Mutations in an antibody Fv against a Haliscomenobacter Rieske domain

The target was a Rieske (2Fe-2S) iron-sulfur domain protein from Haliscomenobacter. The site was made mostly of loops, and the binder was an antibody Fv. All structures and binding outcomes here were computational estimates, and none was measured.

Target sequence: MRQRYYFSTLDEIVEGQFTIRELGNRSVGATLLHGKPIVVLNFCPHAGAPICSGKITPKQILEASHELTLDPEHPVLRCPWHGWEFSLENGRTVFESRLRLAYLEFEINESSIFVWV

Starting Fv: VH: QVQLQQSGPRLVRPSQTLSLTCAISGDSIGSEVQAYSWIRQSPSRGLEWLGRTWVGGVTGNDYAVSVKSRITVNPDTSRNQFTLQLNSVTPEDTALYYCARMVLIEDDGEKTEKHYWGQGTLVTVSS VL: QSALTQPASVSGSPGQSITISCTGTSGDDDDGFFVNWYQQHPDKAPKVLLYDDSKRPSGVSSRFSGSKSGNTASLTISGLQAEDQADYHCSSLASGEYIVFGGGTKLTVL

This is the structural model for those sequences.
């Protein structure tokens, strides 16, 4: 049975990095995606790394000219162990695979974030 | 070269707390994002992961469902070690206990899977 | 919660090939989790043989190979040698837990 835990206040959440809390026996991270909160389990589906300790960077796009450009509208989370990159929008890897981040249900009540674990 | 050295008692009475220590040499705990685990092995259950701690960022833990009410794994960065505490032991907790770092250390362009395990500590729980 | 099933024992003669299976239940993944394999000689800690289903760490002989089809992973040892006599374990990530191990397979080289 899932339980609801207080995570943090909304103003503690910063875009571009994860705020991490222990909720029960689970490590949970939250950040902003285009100003809106997202909440994920701090667990990389490849090898179990604490994924929320990874870096959030703009998606890299190789142009037809072979120039590398950055797309800040589509940030990715890079695993700190093996470098797998996951889209923050849908939790799936940048290339084809079946690996995905586990997003958690949350609610906001009076500027506080609560997470169902 | 990273090495894990275990220490702790080999005999524990039922209902007491099993405490083991794993000291790390050849690397500093917390210098990179790494995770450190305890695993046990018994004839009846084989290898069984118990729990882990990670450091090198925000510290955290994961514990196996079967022991989560009784287990604590703590890092100690100042002593370069991590510990296991397993409360309220019974004879079913008799096992060979290992500490391990089960993180692939990968150089760019070169994949080196490096799992480091301690030497093992046979712990007997009996009256 | 996932369980990994391995045969309790397998045997082979020097020079032969043998295969050890590792079959999971489908309860916690949709084929996304990788399987690792470990070799364990008596009185020693397990040593990783294969990771991510089929990749070999540096220093592991190419006689060890792995594959995965559906919910079954396979470790194949070709050119069997006396020193291959050991216990072999598979492992996988599990949702809700970090790692689960198979029950282990004792390989006897005859």
């Amino acid at each position: 049975m899932r339980q609801r835990y207080y995570f943090s206040t909304l103003d503690e959440i910063v875009e571009g990095q994860f705020t991490i809390r222990e909720l029960g026996n689970r490590s949970v991270g939250a950040t902003l995606l285009h100003g809106k909160p997202i909440v994920v389990l701090n667990f990389c589906p490849h090898a179990g790394a604490p994924i929320c300790s990874g870096k959030i960077t703009p998606k890299q796009i190789l142009e037809a000219s072979h120039e590398l450009t950055l797309d800040p509208e589509h940030p990715v989370l890079r695993c700190p162990w093996h470098g797998w990159e996951f889209s923050l929008e849908n939790g799936r890897t940048v290339f084809e695979s079946r690996l995905r981040l586990a997003y958690l249900e949350f609610e906001i009540n009076e500027s506080s974030i609560f997470v169902w674990v | 070269q990273v090495q894990l050295q275990q220490s702790g008692p080999r005999l524990v009475r039922p209902s007491q707390t099993l405490s083991l220590t794993c000291a790390i040499s050849g690397d500093s705990i917390g210098s990179e994002v790494q995770a450190y685990s305890w695993i046990r092995q018994s004839p009846s259950r084989g290898l069984e992961w118990l729990g882990r701690t990670w450091v090198g960022g925000v510290t955290g833990n994961d514990y196996a469902v079967s022991v989560k009410s009784r287990i604590t794994v703590n890092p100690d960065t100042s002593r370069n070690q991590f510990t296991l505490q397993l409360n309220s032991v019974t004879p079913e907790d008799t096992a060979l206990y290992y500490c391990a770092r089960m993180v692939l250390i990968e150089d760019d362009g070169e994949k080196t899977e490096k799992h480091y395990w301690g030497q093992g500590t046979l712990v007997t729980v009996s009256s | 919660q996932s369980a990994l099933t391995q045969p309790a024992s397998v045997s082979g003669s020097p020079g032969q090939s043998i295969t050890i299976s590792c079959t999971g239940t489908s309860g916690d993944d949709d084929d996304g989790f990788f399987v690792n394999w470990y070799q364990q000689h008596p009185d020693k800690a397990p040593k990783v043989l294969l990771y991510d289903d089929s990749k070999r760490p540096s220093g592991v002989s190419s006689r060890f190979s792995g594959s995965k089809s559906g919910n079954t992973a396979s470790l194949t040892i070709s050119g069997l040698q006396a020193e291959d006599q050991a216990d072999y374990h598979c492992s996988s990530l599990a949702s809700g837990e970090y790692i689960v191990f198979g029950g282990g397979t004792k390989l006897t080289v005859l």

Numbering is sequential along each chain, and residues without a chain label belong to the target. At the start, the heavy chain lay mainly over P50, P80, W81 and H82, while the light chain covered F43, P45, H46, W84, R98 and L99. This Fv served as the running best until a mutant outranked it.

The first mutant was heavy-chain N61P + light-chain D52S. The asparagine had only grazed E22 and N25, whereas the aspartate, in CDR-L2, had rested against H46 and hydrogen-bonded to it. The pair ranked far worse and was dropped. No reliable pose emerged. Serine may have been too short to reach H46, or proline may have distorted CDR-H2.

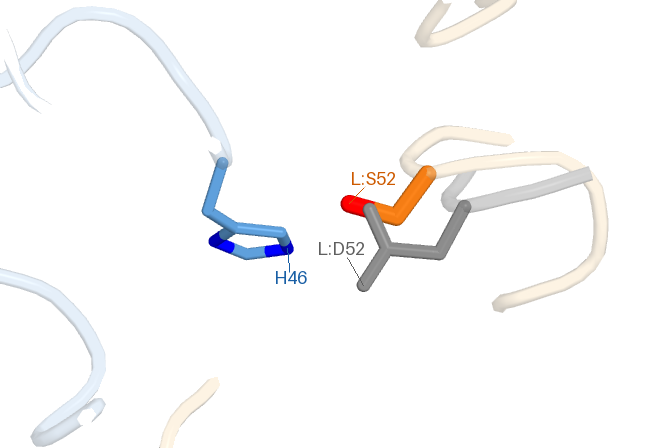
Light-chain D52S beside H46, with the mutant laid onto the earlier design's pose, the old side chain in gray, the new one in orange and target residues in blue. These views use one predicted model apiece and draw its polar contacts as dashes; the text follows the consensus of the predictions, so the two can differ.

Light-chain G32E added an acidic side chain in CDR-L1, where glycine had brushed R98 and L99. It was a predicted gain and became the running best. The glutamate made only faint contact with L99, but the pose shifted: heavy-chain R52 bonded to the A47 backbone and heavy-chain W54 met A49, while heavy-chain V33 traded its backbone hydrogen bond to W81 for packing. A negative charge near R98 may have helped, although no salt bridge from the glutamate appeared.

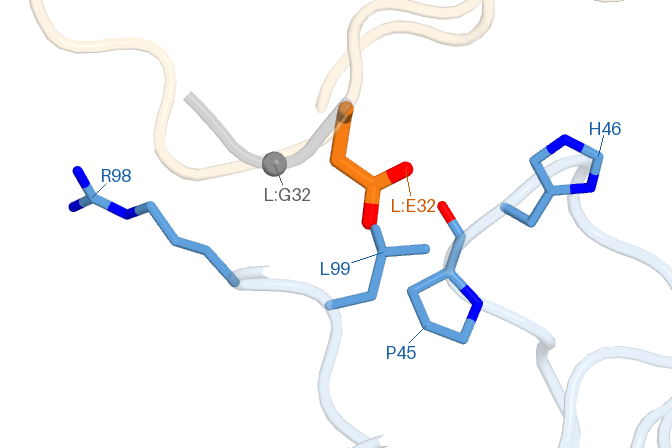
Light-chain G32E with P45, H46, R98 and L99.

In heavy-chain T59S + light-chain E97P, the CDR-H2 threonine had skimmed N42 and P50, and the CDR-L3 glutamate had formed a salt bridge with R26 and leaned on F43. The ranking hardly moved, so the running best stood. Serine just reached E22, and proline kept F43 without the salt bridge. The pose shifted, restoring the backbone bond from heavy-chain V33 to W81 at the expense of other contacts, so gains and losses may have cancelled.

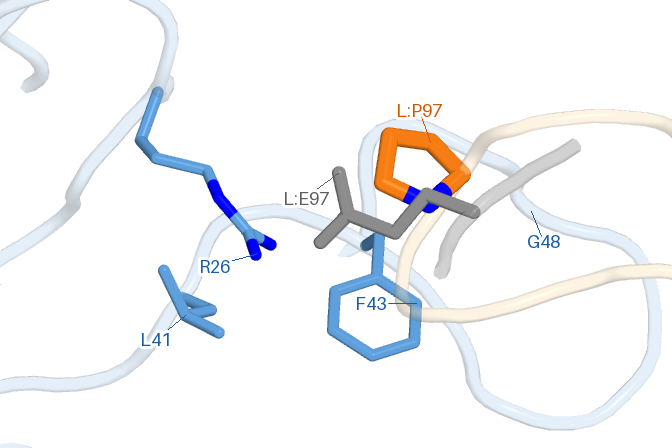
Light-chain E97P with R26, L41, F43 and G48.

Light-chain D31Y + F34D changed two CDR-L1 residues. The aspartate had no lasting contact in the running best, while the phenylalanine had nestled among H46, W84 and L99. The result was a large predicted loss, and the mutant could not be placed with confidence. Putting a charge against a largely nonpolar patch was a plausible cause, though the tyrosine could have contributed.

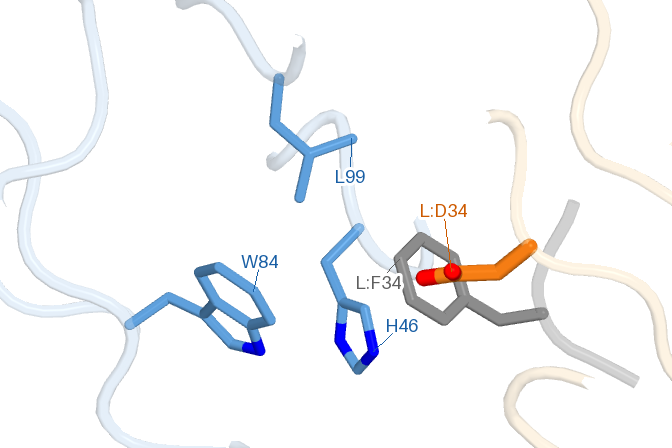
Light-chain F34D with H46, W84 and L99.

Heavy-chain R52K + G57Q altered CDR-H2, where arginine had hydrogen-bonded to the A47 backbone and glycine had grazed S53. This was a far poorer predicted binder. Lysine bonded to the G48 backbone instead, and glutamine found no steady partner. Heavy-chain W54 left A49, and heavy-chain V58 exchanged P50 for I20. Losing either the guanidinium group or the flexible glycine could have unsettled the loop.

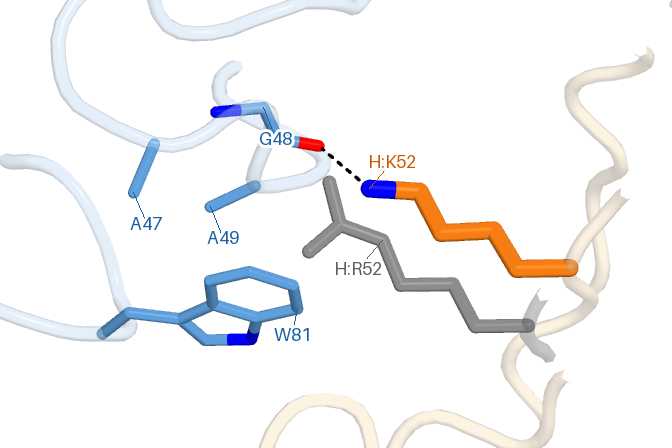
Heavy-chain R52K with A47, G48, A49 and W81.

Light-chain F34N, made alone, put a small neutral amide in place of the ring that lay against H46, W84 and L99. It was predicted to weaken binding. Asparagine kept only a slight contact with H46, and the pose moved. The patch apparently favored a large hydrophobic side chain over a small polar one, even an uncharged one.

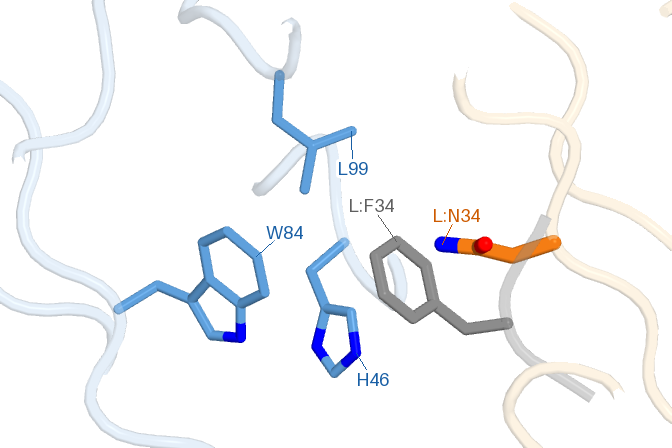
Light-chain F34N with H46, W84 and L99.

Next came heavy-chain M102V + light-chain E97P. The methionine, in CDR-H3, had lain against W81, and the glutamate had engaged R26 and F43. The mutant ranked better, and both mutations were carried forward. Valine kept W81 and proline kept F43, while heavy-chain L104 gained H82 and light-chain L93 moved from F43 to G48. A compact, branched valine may have seated CDR-H3 more snugly, but this pair alone could not apportion the credit.

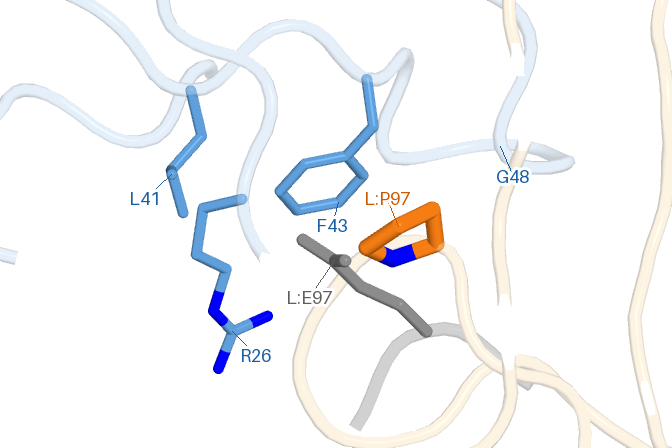
Light-chain E97P with R26, L41, F43 and G48.

Light-chain F34Y + G96N added a hydroxyl to the ring facing H46, W84 and L99, and replaced a CDR-L3 glycine at the edge of R26 and F43. It ranked far worse than the new running best. Tyrosine retained the ring's partners and asparagine had no stable contact, so the contacts explained little. A poorly accommodated hydroxyl or a strained CDR-L3 turn were both possible.

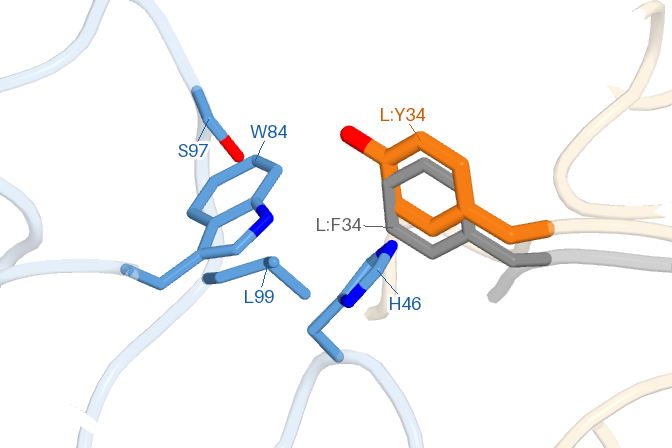
Light-chain F34Y with H46, W84, S97 and L99.

Light-chain E32D shortened a glutamate that by then hydrogen-bonded to the target's S97 and the R98 backbone. Predicted binding was essentially unchanged, and glutamate stayed. Aspartate lay against L99, while nearby light-chain D30 picked up a salt bridge with R98. The acidic loop seemed to have more than one way of engaging this region.

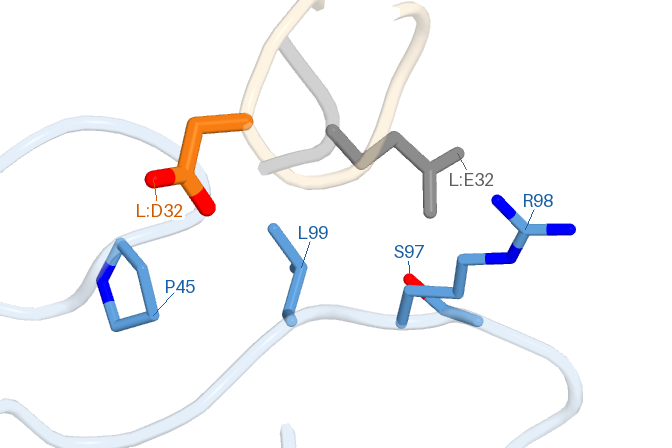
Light-chain E32D with P45, S97, R98 and L99.

Heavy-chain V33P + T59S replaced a CDR-H1 valine resting on W81 and a threonine in marginal contact with P50. A large predicted loss followed. Both new residues kept those contacts, but heavy-chain L104 lost H82. Proline restricts the backbone and lacks an amide hydrogen, which may have suited CDR-H1 poorly, although its effect was not isolated.

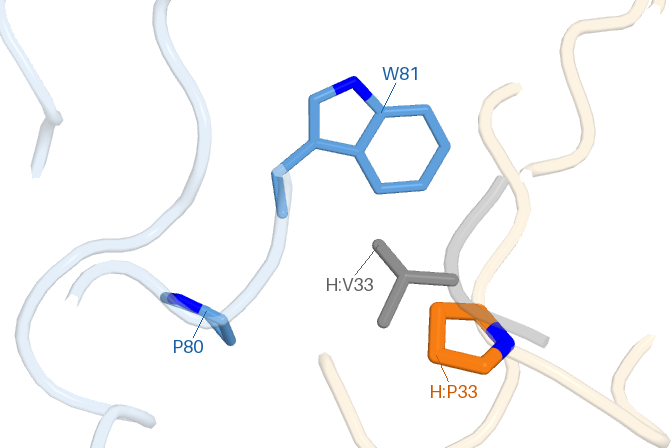
Heavy-chain V33P with P80 and W81.

Heavy-chain W54I exchanged the CDR-H2 tryptophan that had spread across G48, A49, P50 and W81. The mutant was a poorer predicted binder. Isoleucine held all but G48, which heavy-chain R52 took up, and light-chain E32 settled against R98. The broad, flat indole probably covered this run of small residues better than a branched side chain could.

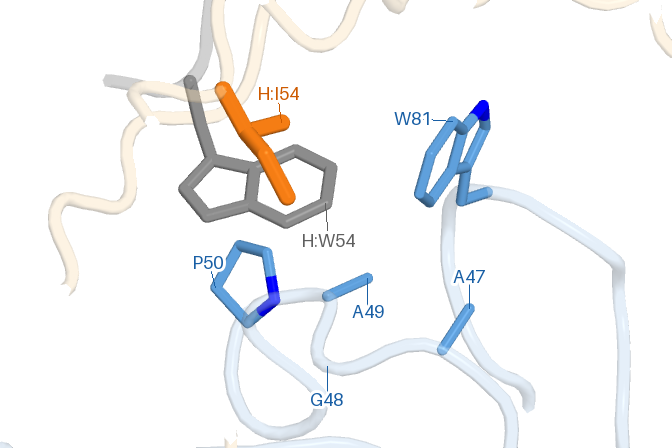
Heavy-chain W54I with A47, G48, A49, P50 and W81.

Light-chain E32Y put an aromatic ring where glutamate had bonded to S97 and the R98 backbone. It ranked worse. Tyrosine lay against P45 and L99 and bonded to the R100 backbone; elsewhere, heavy-chain T59 gained a backbone bond to S53 and heavy-chain W54 lost G48. Since aspartate had matched glutamate while glycine and tyrosine fell short, negative charge seemed more useful here than added packing.

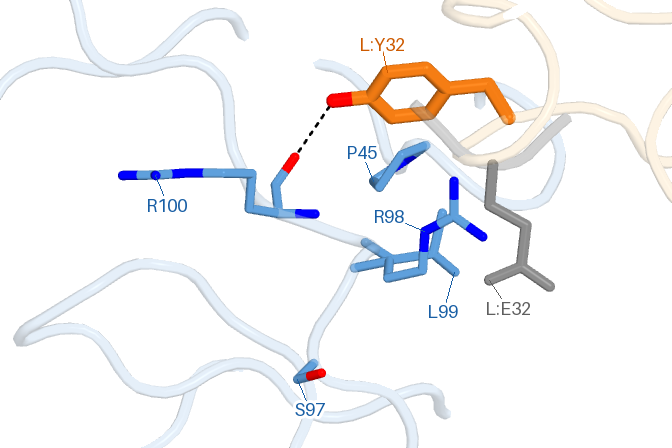
Light-chain E32Y with P45, S97, R98, L99 and R100.

In light-chain D30I + G96E, the aspartate had no persistent partner and the glycine had brushed R26 and F43. The pair was predicted to weaken binding greatly. Isoleucine likewise found no partner and glutamate only grazed R26, while light-chain F33 gained P45 and light-chain L93 gained F43. These contacts did not account for the loss. Both mutants replacing light-chain G96 had fared badly, suggesting a need for glycine's backbone freedom, but each carried a second mutation.

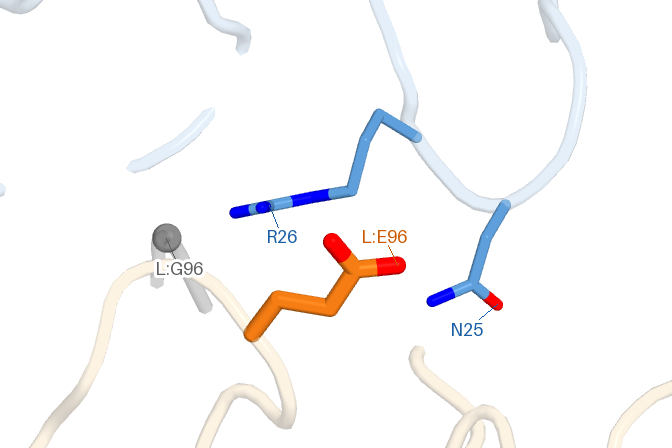
Light-chain G96E with N25 and R26, the old binder laid onto the new pose.

Heavy-chain V58I + light-chain D52E enlarged each side chain by one carbon. The CDR-H2 valine had touched P50, S53 and P80, and the aspartate had hydrogen-bonded to H46. The mutant ranked about level with the running best and was not kept. Isoleucine held P50 and P80, and glutamate preserved both the bond and the packing at H46, so retaining the chemistry was probably enough.

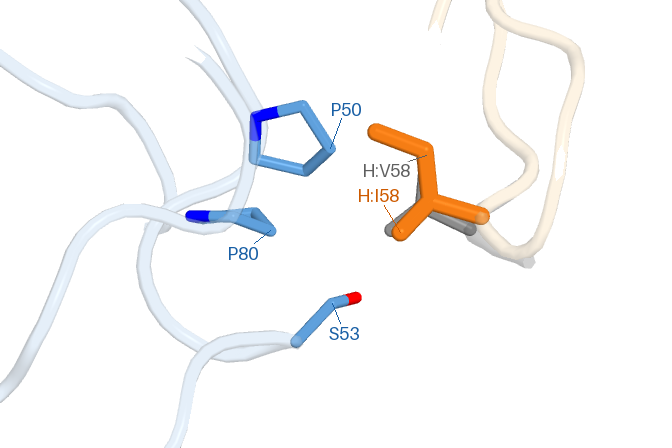
Heavy-chain V58I with P50, S53 and P80.

Heavy-chain T59S + light-chain D31L replaced residues in light contact with P50 and R100, respectively. This gave a predicted gain, and both mutations entered the running best. Serine still only skimmed P50, whereas the leucine's backbone hydrogen-bonded to R98 and light-chain F33 gained F43 and P45. The new contacts suggested a repositioned CDR-L1 more than any packing by leucine itself, though a contribution from serine could not be excluded.

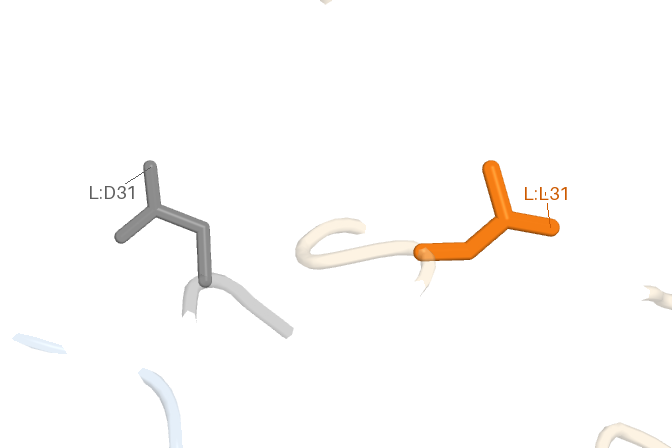
Light-chain D31L, with the old binder laid onto the new pose and no target residue near enough to draw.

Heavy-chain V102M returned methionine to the position where valine lay against W81. It ranked far worse, so valine remained. Methionine made no steady contact, heavy-chain W54 lost G48 and A49, and heavy-chain V58 lost P50. This single mutation showed that valine mattered to the prediction in this background, perhaps because the longer methionine disturbed the seating of the heavy chain around W81.

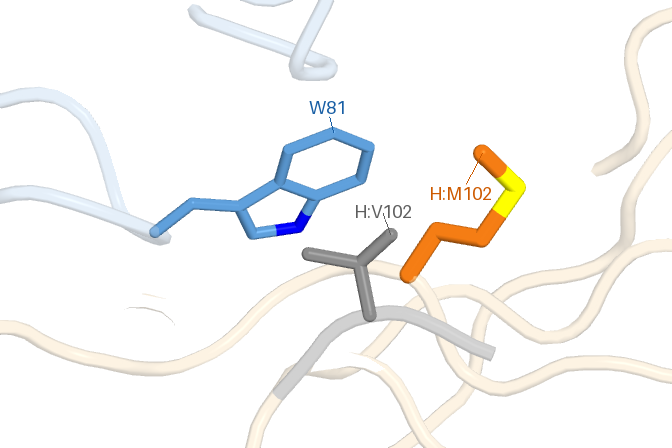
Heavy-chain V102M with W81.

Heavy-chain V33P + light-chain D52E changed the valine on W81 and the aspartate bonded to H46. The mutant was a far poorer predicted binder and was set aside. Both positions kept their partners, although heavy-chain V58 lost S53. The glutamate had been tolerated in another pair, while both mutants carrying this proline fell sharply, making backbone strain in CDR-H1 the likelier explanation.

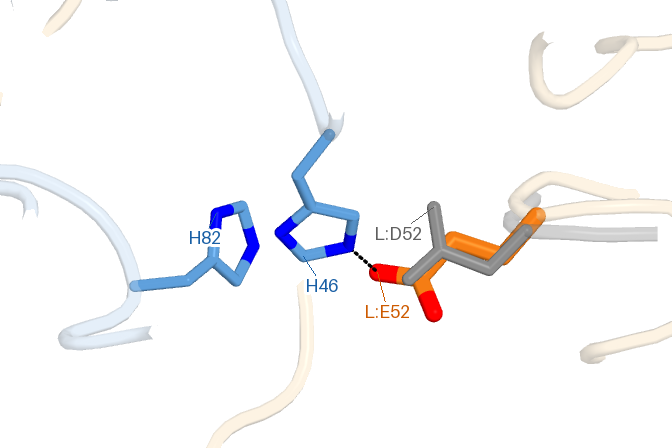
Light-chain D52E with H46 and H82.

The overall best design carried heavy-chain T59S + M102V and light-chain D31L + G32E + E97P. It ranked far better than the starting Fv, and its interface was predicted with confidence.

Final Fv: VH: QVQLQQSGPRLVRPSQTLSLTCAISGDSIGSEVQAYSWIRQSPSRGLEWLGRTWVGGVSGNDYAVSVKSRITVNPDTSRNQFTLQLNSVTPEDTALYYCARVVLIEDDGEKTEKHYWGQGTLVTVSS VL: QSALTQPASVSGSPGQSITISCTGTSGDDDLEFFVNWYQQHPDKAPKVLLYDDSKRPSGVSSRFSGSKSGNTASLTISGLQAEDQADYHCSSLASGPYIVFGGGTKLTVL

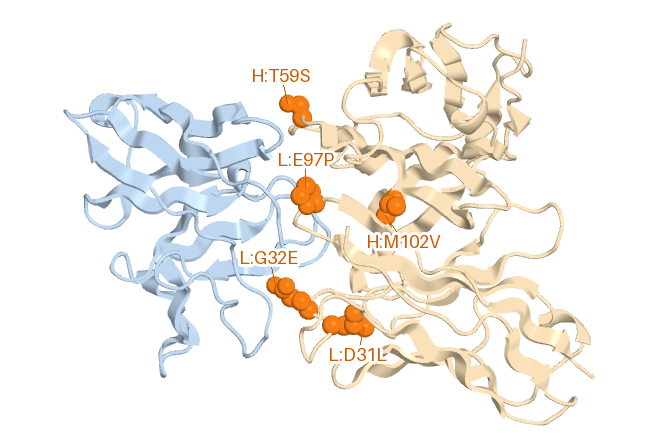
The whole final complex, with the target in pale blue, the binder in pale orange and side chains that differ from the start as orange spheres.

The predictions favored a binder that covered two largely nonpolar patches. Around P50 and W81, they preferred a broad tryptophan at heavy-chain position 54 and a compact valine at heavy-chain position 102, with heavy-chain V33, V58 and L104 completing the packing. Against H46, W84 and L99, they preferred phenylalanine at light-chain position 34. The favored polar residues were an acid, either glutamate or aspartate, at light-chain position 32 near R98 and, on evidence from paired mutations only, an acid at light-chain position 52 for H46 and heavy-chain R52 for the A47 backbone. The salt bridge from light-chain E97 to R26 appeared dispensable.

The predictions disfavored a small polar residue at light-chain position 34, tyrosine at light-chain position 32, isoleucine at heavy-chain position 54 and methionine at heavy-chain position 102. Less certainly, they also argued against proline at heavy-chain position 33 and against replacing light-chain G96, where loop shape may have mattered more than direct contact.